# An antibody Fv against a Rhodococcus monooxygenase

The binder covers a largely helical surface of an antibiotic biosynthesis monooxygenase from Rhodococcus, where a hydrophobic patch lies alongside polar side chains and a cluster of acidic ones. All structures and outcomes here are computed predictions, not laboratory measurements.

Target sequence: MSDLHVVATVQAKPGSEEMVRDGFPPLEVATRKEEGCVSYQIFESTTAVRTFVVLEVFESQEAFDAHLQTPHFQAWMNTFGEHLTGAPVVHILKALP

Starting Fv: VH: QVQLQQPGAELVKPGASVKLSCKASGYFFIFFVFNWVKQRPGQGLEWIGNIYLLDDRIHYNEKFKNKATLTVDTSSSTAYMQLSSLTSDDSAVYYCANIGYPIDYWGQGTLVTVSA VL: DIVMTQAAPSVPVTPGESVSISCRSSKSVLDKNGNNNLYWFLQRPGQSPQLLIYRASNRASGVPDRFSGSGSGTAFTLRISRVEAEDVGVYYCLQRLSNSLTFGAGTKLELK

Backbone model:
Amino acid sequence: MSDLHVVATVQAKPGSEEMVRDGFPPLEVATRKEEGCVSYQIFESTTAVRTFVVLEVFESQEAFDAHLQTPHFQAWMNTFGEHLTGAPVVHILKALP
Amino acid sequence: QVQLQQPGAELVKPGASVKLSCKASGYFFIFFVFNWVKQRPGQGLEWIGNIYLLDDRIHYNEKFKNKATLTVDTSSSTAYMQLSSLTSDDSAVYYCANIGYPIDYWGQGTLVTVSA
Amino acid sequence: DIVMTQAAPSVPVTPGESVSISCRSSKSVLDKNGNNNLYWFLQRPGQSPQLLIYRASNRASGVPDRFSGSGSGTAFTLRISRVEAEDVGVYYCLQRLSNSLTFGAGTKLELK
Repeated sequence: MSDLHVVATVQAKPGSEEMVRDGFPPLEVATRKEEGCVSYQIFESTTAVRTFVVLEVFESQEAFDAHLQTPHFQAWMNTFGEHLTGAPVVHILKALP
Repeated sequence: QVQLQQPGAELVKPGASVKLSCKASGYFFIFFVFNWVKQRPGQGLEWIGNIYLLDDRIHYNEKFKNKATLTVDTSSSTAYMQLSSLTSDDSAVYYCANIGYPIDYWGQGTLVTVSA
Repeated sequence: DIVMTQAAPSVPVTPGESVSISCRSSKSVLDKNGNNNLYWFLQRPGQSPQLLIYRASNRASGVPDRFSGSGSGTAFTLRISRVEAEDVGVYYCLQRLSNSLTFGAGTKLELK
């Protein structure tokens, strides 16, 4: 059916890349347990420095909205947000026909 | 920690408009979903609407679509609700809230008093 | 539009006793993923509301296990065992099946 696709990109501040990298596995594990999460995978860019990309698939807009309200998502942002160069760049996508 | 700050009170005249503020802190503003809730003295909670900053969605309770206007200022991490054409029926506490689970966040509420 | 009904406007209780608070919806709040989009909130005197139960039966963070929720579809119950003085307040159910949220009228819990 019509899943919701999301791409999020974050960049760590210089010196924070290891801390930010190490913060993702707990987020990934918790997010994959969400009832509406179809897939959730985190990548580190090999071409852009200190840059991480999250490929996300949720069953619906409501599932993605719920994800943003979870304690594991909010805890991650409160813990690591100050170590990012800016707000995550987020694209909410639908597949082309 | 997520916090939502609202002014304590607003005194306004019938027929005027008022713009209520809700300042968010604790993580990036773009992920906040701001719900607005009305509570008249001694009465229950009424959902007014919400605004999703990430994808520009705004939803209104049909009852309030001609009374309330929801906006945001990203630079100040502040959500706003403007109430127009005020009457005594608009005298109430107005909460802003990020109604999530398993944790929700509520402002302290703004008491709006409409008085001649 | 989904109408949420809490038939009892108030419930008196003696500390240490158990109480149940009912909520009914005019149509099913069960989504196609099997989740009941029914939530319970407590508003203590002079305070903002706070979440107690999400998706009908799950306790919110920090909520004691003497609070439990049950029900499905259109009929839901909040149970409070061994009521304490701090449980005084108004209990609201909320549906959020879609883009429109609806509160029940509230049930006030009063100590005798």

Residues are numbered sequentially along each chain, not by an antibody scheme. At the start, heavy-chain Phe28, Phe31 and Leu54 cover the target's hydrophobic patch of Phe64, Leu68, Phe73, Met77 and Val90, while the light chain meets target Glu35 and Glu59. Each mutant is made from the best design so far, called the reference, and compared with it.

## Heavy-chain CDR-H2 and CDR-H3

Is it true that heavy-chain D55Q strengthens binding? No, predicted binding gets weaker. Asp55 only grazes target Ile92, and the glutamine mutant cannot be placed reliably on the target. So faint a contact does not explain the loss.

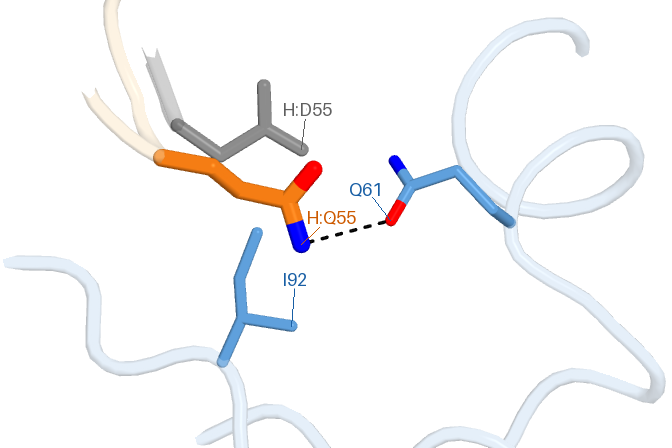
Heavy-chain D55Q near target Gln61 and Ile92, with the old side chain gray, the new one orange and the target's residues blue. Dashes in these pictures mark polar contacts in a single prediction; a bond that most other predictions lack is treated as absent in the text.

How should heavy-chain I103Q affect complex formation? It is predicted to favour it strongly. Ile103 hardly reaches target Gln69, whereas Gln103 makes a backbone hydrogen bond to it, and neighbouring heavy-chain Pro102 settles against target Thr70. A polar residue probably lets CDR-H3 sit more closely on this polar stretch. The gain comes even though light-chain Asp31 moves near the like-charged target Glu62. This mutant becomes the reference.

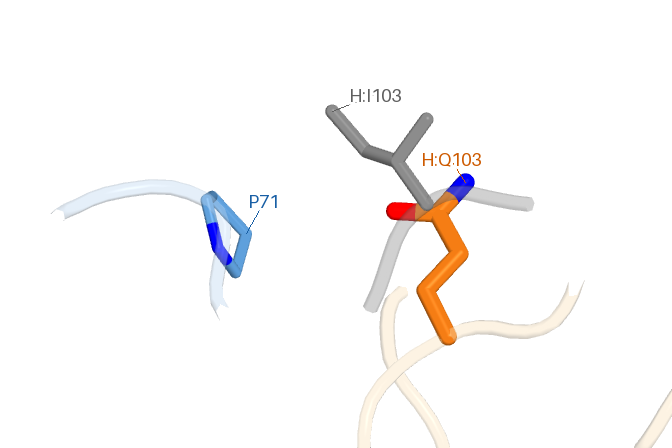
Heavy-chain I103Q beside target Pro71.

What happens to affinity when heavy-chain P102L and light-chain N33M are introduced together? Predicted affinity falls. In the reference, Pro102 rests on target Gln69 and Thr70, and Asn33 on target Glu59. The mutant sits differently, with Leu102 making a backbone hydrogen bond to target Asn78 and Met33 lying against target Thr85. This pair alone cannot show which substitution moves the binder.

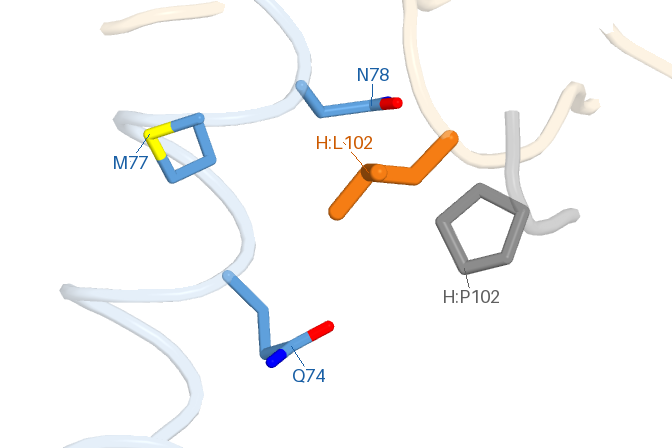
Heavy-chain P102L with target Gln74, Met77 and Asn78, the old binder laid onto the new pose.

Were the binder to carry only heavy-chain P102L, how would it fare? Likely far worse than the reference. Leu102 gives up the proline's contacts and merely brushes target Pro71. The pose shifts, heavy-chain Gln103 loses its backbone hydrogen bond to target Gln69, and heavy-chain Tyr101 leaves target Glu62. Proline restricts the backbone, so it may hold the loop in the shape its neighbours need.

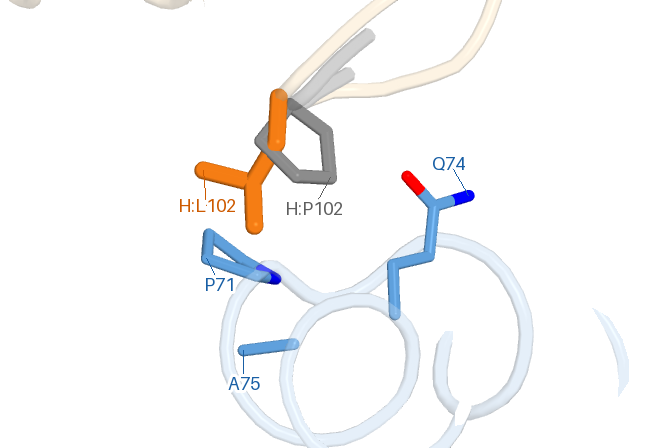
Heavy-chain P102L with target Pro71, Gln74 and Ala75, the old binder laid onto the new pose.

Is it true that heavy-chain P102A with heavy-chain Y105L strengthens binding? No, modelled binding gets much weaker. Ala102 lies against target Pro71 in a shifted pose, and Leu105 has nothing to replace the tyrosine's hydrogen bond to target Gln74. Heavy-chain Tyr101 and Gln103 lose the same contacts as with P102L. That points to the missing proline, although the two substitutions are not separated here.

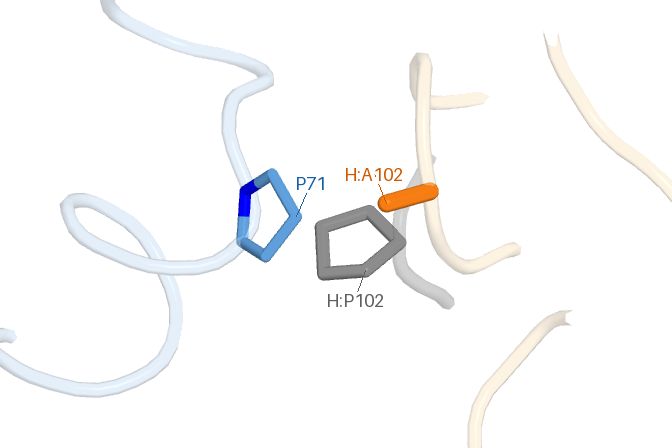
Heavy-chain P102A with target Pro71, the old binder laid onto the new pose.

## The acidic cluster and the hydrophobic patch

What is the expected effect of light-chain N35H and N37L on complex formation? It is predicted to be favoured. His35 keeps the asparagine's hydrogen bond to target Glu59, while Leu37 fits against target Glu62, which Asn37 scarcely reaches. Leucine may suit the nonpolar stem of that glutamate.

Heavy-chain Tyr52, Arg57 and Tyr101 also gain hydrogen bonds to target Asp65, Gln61 and Glu62 respectively, though Arg57 loses its salt bridge to Asp65. Neither substitution can take the credit alone, and both enter the reference.

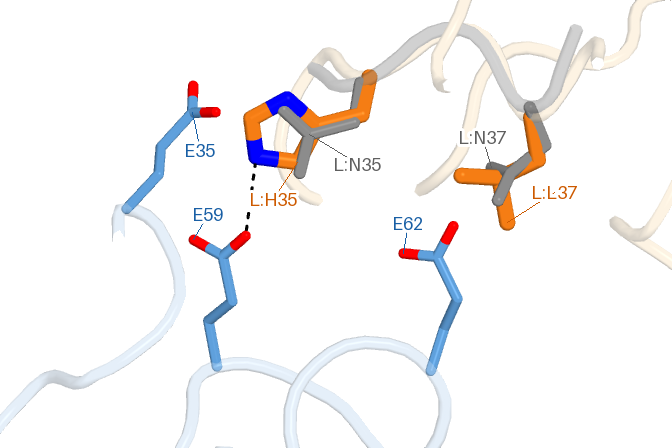
Light-chain N35H and N37L with target Glu35, Glu59 and Glu62.

What happens to affinity with heavy-chain F28L and light-chain N33M? Computed affinity falls sharply. Phe28 lies across target Met77, Gly81 and Ala87, and Asn33 now hydrogen-bonds to the backbone of target Glu59. The mutant finds no dependable position. Leucine may cover too little of the patch, and methionine lacks the asparagine's amide, so either change could be responsible.

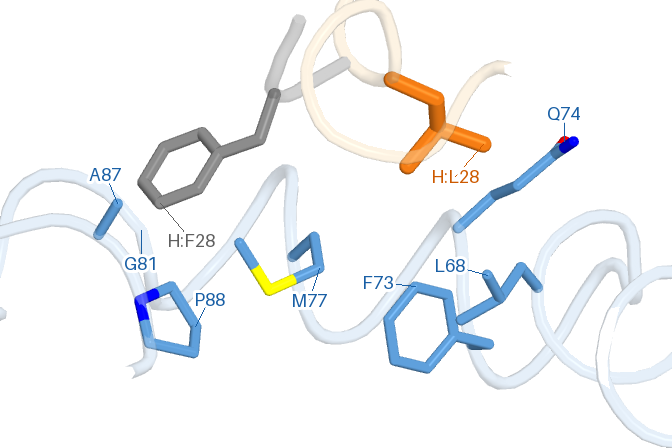
Heavy-chain F28L among target residues including Met77, Gly81, Ala87 and Pro88.

Were the binder to carry heavy-chain Y105L and light-chain R96H, how would it compare? Likely better than the reference. Tyr105 gives up its hydrogen bond to target Gln74, and Arg96 its contact with target Glu62 and salt bridge to target Asp65. Neither replacement touches the target steadily, and some hydrogen bonds elsewhere disappear.

In exchange, heavy-chain Tyr27 hydrogen-bonds to target Gln74, and heavy-chain Phe28 reaches target Leu84 and Gly86. The benefit may therefore be indirect, through a better seating of CDR-H1. The pair is carried forward.

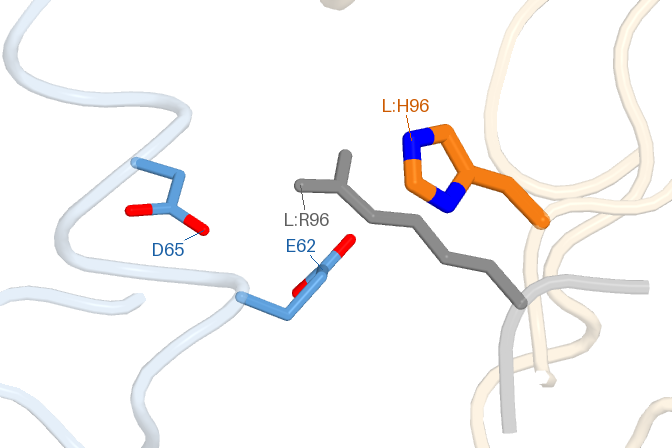
Light-chain R96H with target Glu62 and Asp65.

Is it true that heavy-chain F31L with light-chain L37A strengthens binding? No, predicted binding is far weaker. The Phe31 ring nestles among target Leu68, Phe73, Met77, Pro88 and Val90, while Leu37 leans on target Glu62. No reliable pose emerges for the mutant. Both side chains shrink and plausibly leave gaps, but their shares of the loss are unknown.

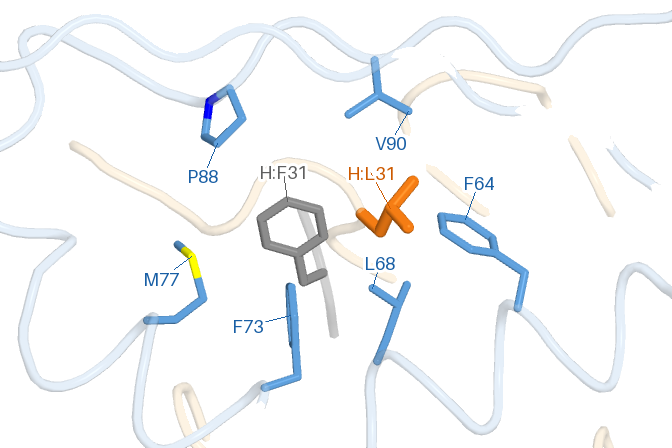
Heavy-chain F31L with target Phe64, Leu68, Phe73, Met77, Pro88 and Val90.

How should heavy-chain L54M affect complex formation? It is predicted to disfavour it strongly. Met54 keeps the leucine's contacts with target Phe64 and Val90 and adds target Ile92, so the local contacts do not explain the result. Farther away, heavy-chain Tyr27 slides from target Gln74 and Met77 to Gly81 and Glu82, losing its hydrogen bond. The longer, more flexible methionine may disturb how the heavy chain sits.

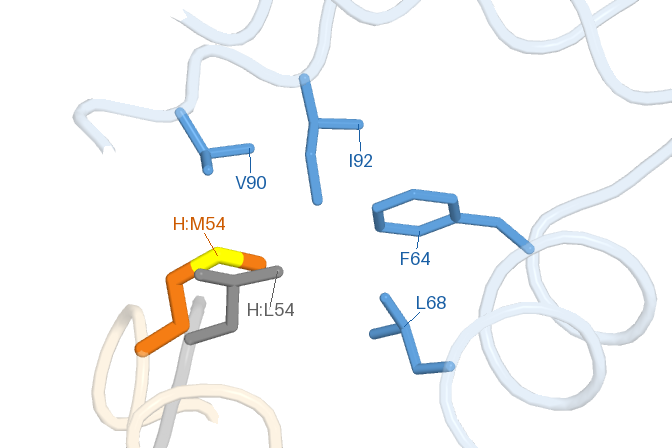
Heavy-chain L54M with target Phe64, Leu68, Val90 and Ile92.

## Charged and polar contacts of both chains

What happens to affinity when heavy-chain N98Y and light-chain N33K are introduced? Predicted affinity drops. Tyr98 still touches target Gln69 but lacks the backbone hydrogen bond that Asn98 makes to it. Lys33 rests on target Glu59 and forms a salt bridge with target Asp3, where Asn33 only skims Glu59 and Ser60.

The pose shifts, pulling heavy-chain Phe28 off target Gly81 and Leu84 and breaking the hydrogen bond from heavy-chain Tyr27 to target Gln74. The new contacts apparently do not repay these losses.

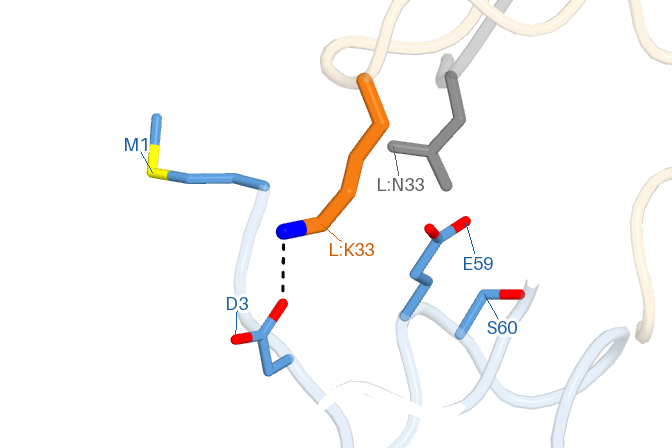
Light-chain N33K with target Met1, Asp3, Glu59 and Ser60.

Were the binder to carry light-chain R55Y, how would it fare? Likely much worse than the reference. Arg55 forms salt bridges with target Glu35, Glu59 and Glu62, whereas Tyr55 simply lies against Glu35. Heavy-chain Tyr101 also loses its hydrogen bond to target Glu62. New light-chain hydrogen bonds appear nearby, but neutral groups seem a poor replacement for a positive charge among clustered carboxylates.

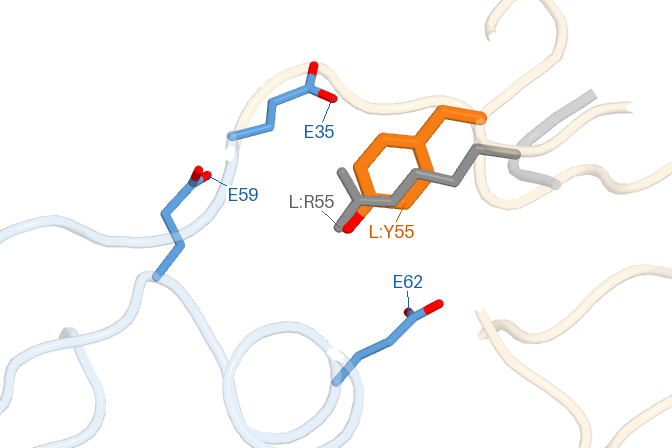
Light-chain R55Y with target Glu35, Glu59 and Glu62.

Is it true that heavy-chain R57E strengthens binding? No, computed binding becomes far weaker. In the current reference, Arg57 lies along target Gln61 and again forms a salt bridge with target Asp65. The glutamate mutant cannot be positioned with confidence, which is consistent with losing that bridge and setting one negative charge against another.

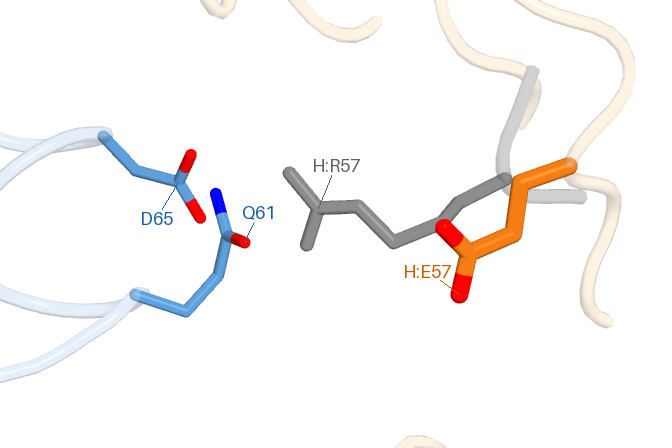
Heavy-chain R57E with target Gln61 and Asp65, the mutant laid onto the earlier design's pose.

What is the expected effect of heavy-chain R57Q on complex formation? It is predicted to be strongly disfavoured. Gln57 keeps no lasting contact with the target, and heavy-chain Tyr27 and Gln103 both lose hydrogen bonds to target Gln74. Since a neutral residue also does badly, repulsion is unlikely to be the whole explanation for R57E. The arginine's own charge and reach probably matter.

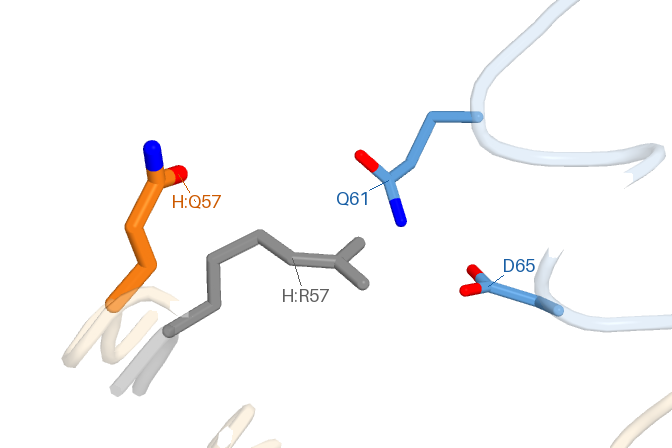
Heavy-chain R57Q with target Gln61 and Asp65.

What happens to affinity with heavy-chain G100P and Y101H? Modelled affinity falls steeply. Position 100 just grazes target Gln69 either way. Tyr101 hydrogen-bonds to target Glu62 and rests on target Ala66, but His101 bonds to target Gln69 and Gln74 in a shifted pose, and heavy-chain Tyr27 leaves target Gln74 and Met77. Proline may forbid a loop shape that glycine allows, or histidine may be too short to take the tyrosine's place.

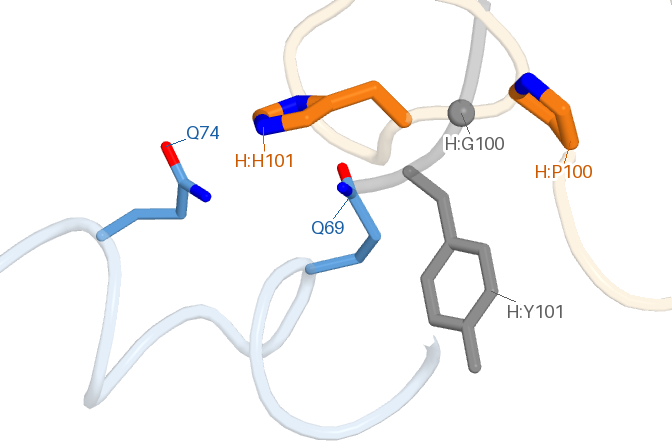
Heavy-chain G100P and Y101H with target Gln69 and Gln74, the old binder laid onto the new pose.

## The whole interface

The best design carries heavy-chain I103Q and Y105L with light-chain N35H, N37L and R96H. It is predicted to bind far better than the starting Fv, and its interface is modelled with confidence.

Its sequence: VH: QVQLQQPGAELVKPGASVKLSCKASGYFFIFFVFNWVKQRPGQGLEWIGNIYLLDDRIHYNEKFKNKATLTVDTSSSTAYMQLSSLTSDDSAVYYCANIGYPQDLWGQGTLVTVSA VL: DIVMTQAAPSVPVTPGESVSISCRSSKSVLDKNGHNLLYWFLQRPGQSPQLLIYRASNRASGVPDRFSGSGSGTAFTLRISRVEAEDVGVYYCLQHLSNSLTFGAGTKLELK

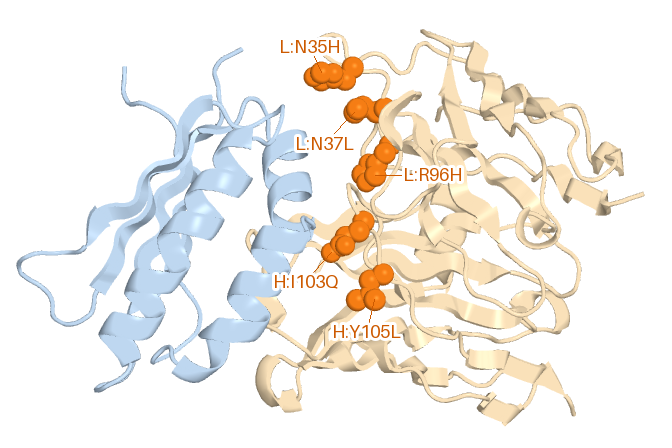
The whole final complex, with the target pale blue, the binder pale orange and the side chains that differ from the start as orange spheres.

What does this target want from a binder? On the hydrophobic patch, the predictions favour leucine over methionine at heavy-chain position 54. They also favour keeping the aromatic rings of heavy-chain Phe28 and Phe31, though each is replaced only alongside another substitution.

Along the target's polar stretch from Gln69 to Gln74, they favour heavy-chain Pro102 followed by the polar Gln103, supported by hydrogen bonds from heavy-chain Tyr27 and Asn98. Facing the acidic residues, they favour arginines at light-chain position 55 and heavy-chain position 57, with heavy-chain Tyr101 and the light-chain His35 and Leu37 pair nearby. Not every salt bridge is needed, since light-chain Arg96 is lost in an improved double mutant.

The predictions argue against removing the charge of light-chain Arg55 or heavy-chain Arg57, replacing the CDR-H3 proline, and accepting a new local contact at the price of unseating CDR-H1 or CDR-H3.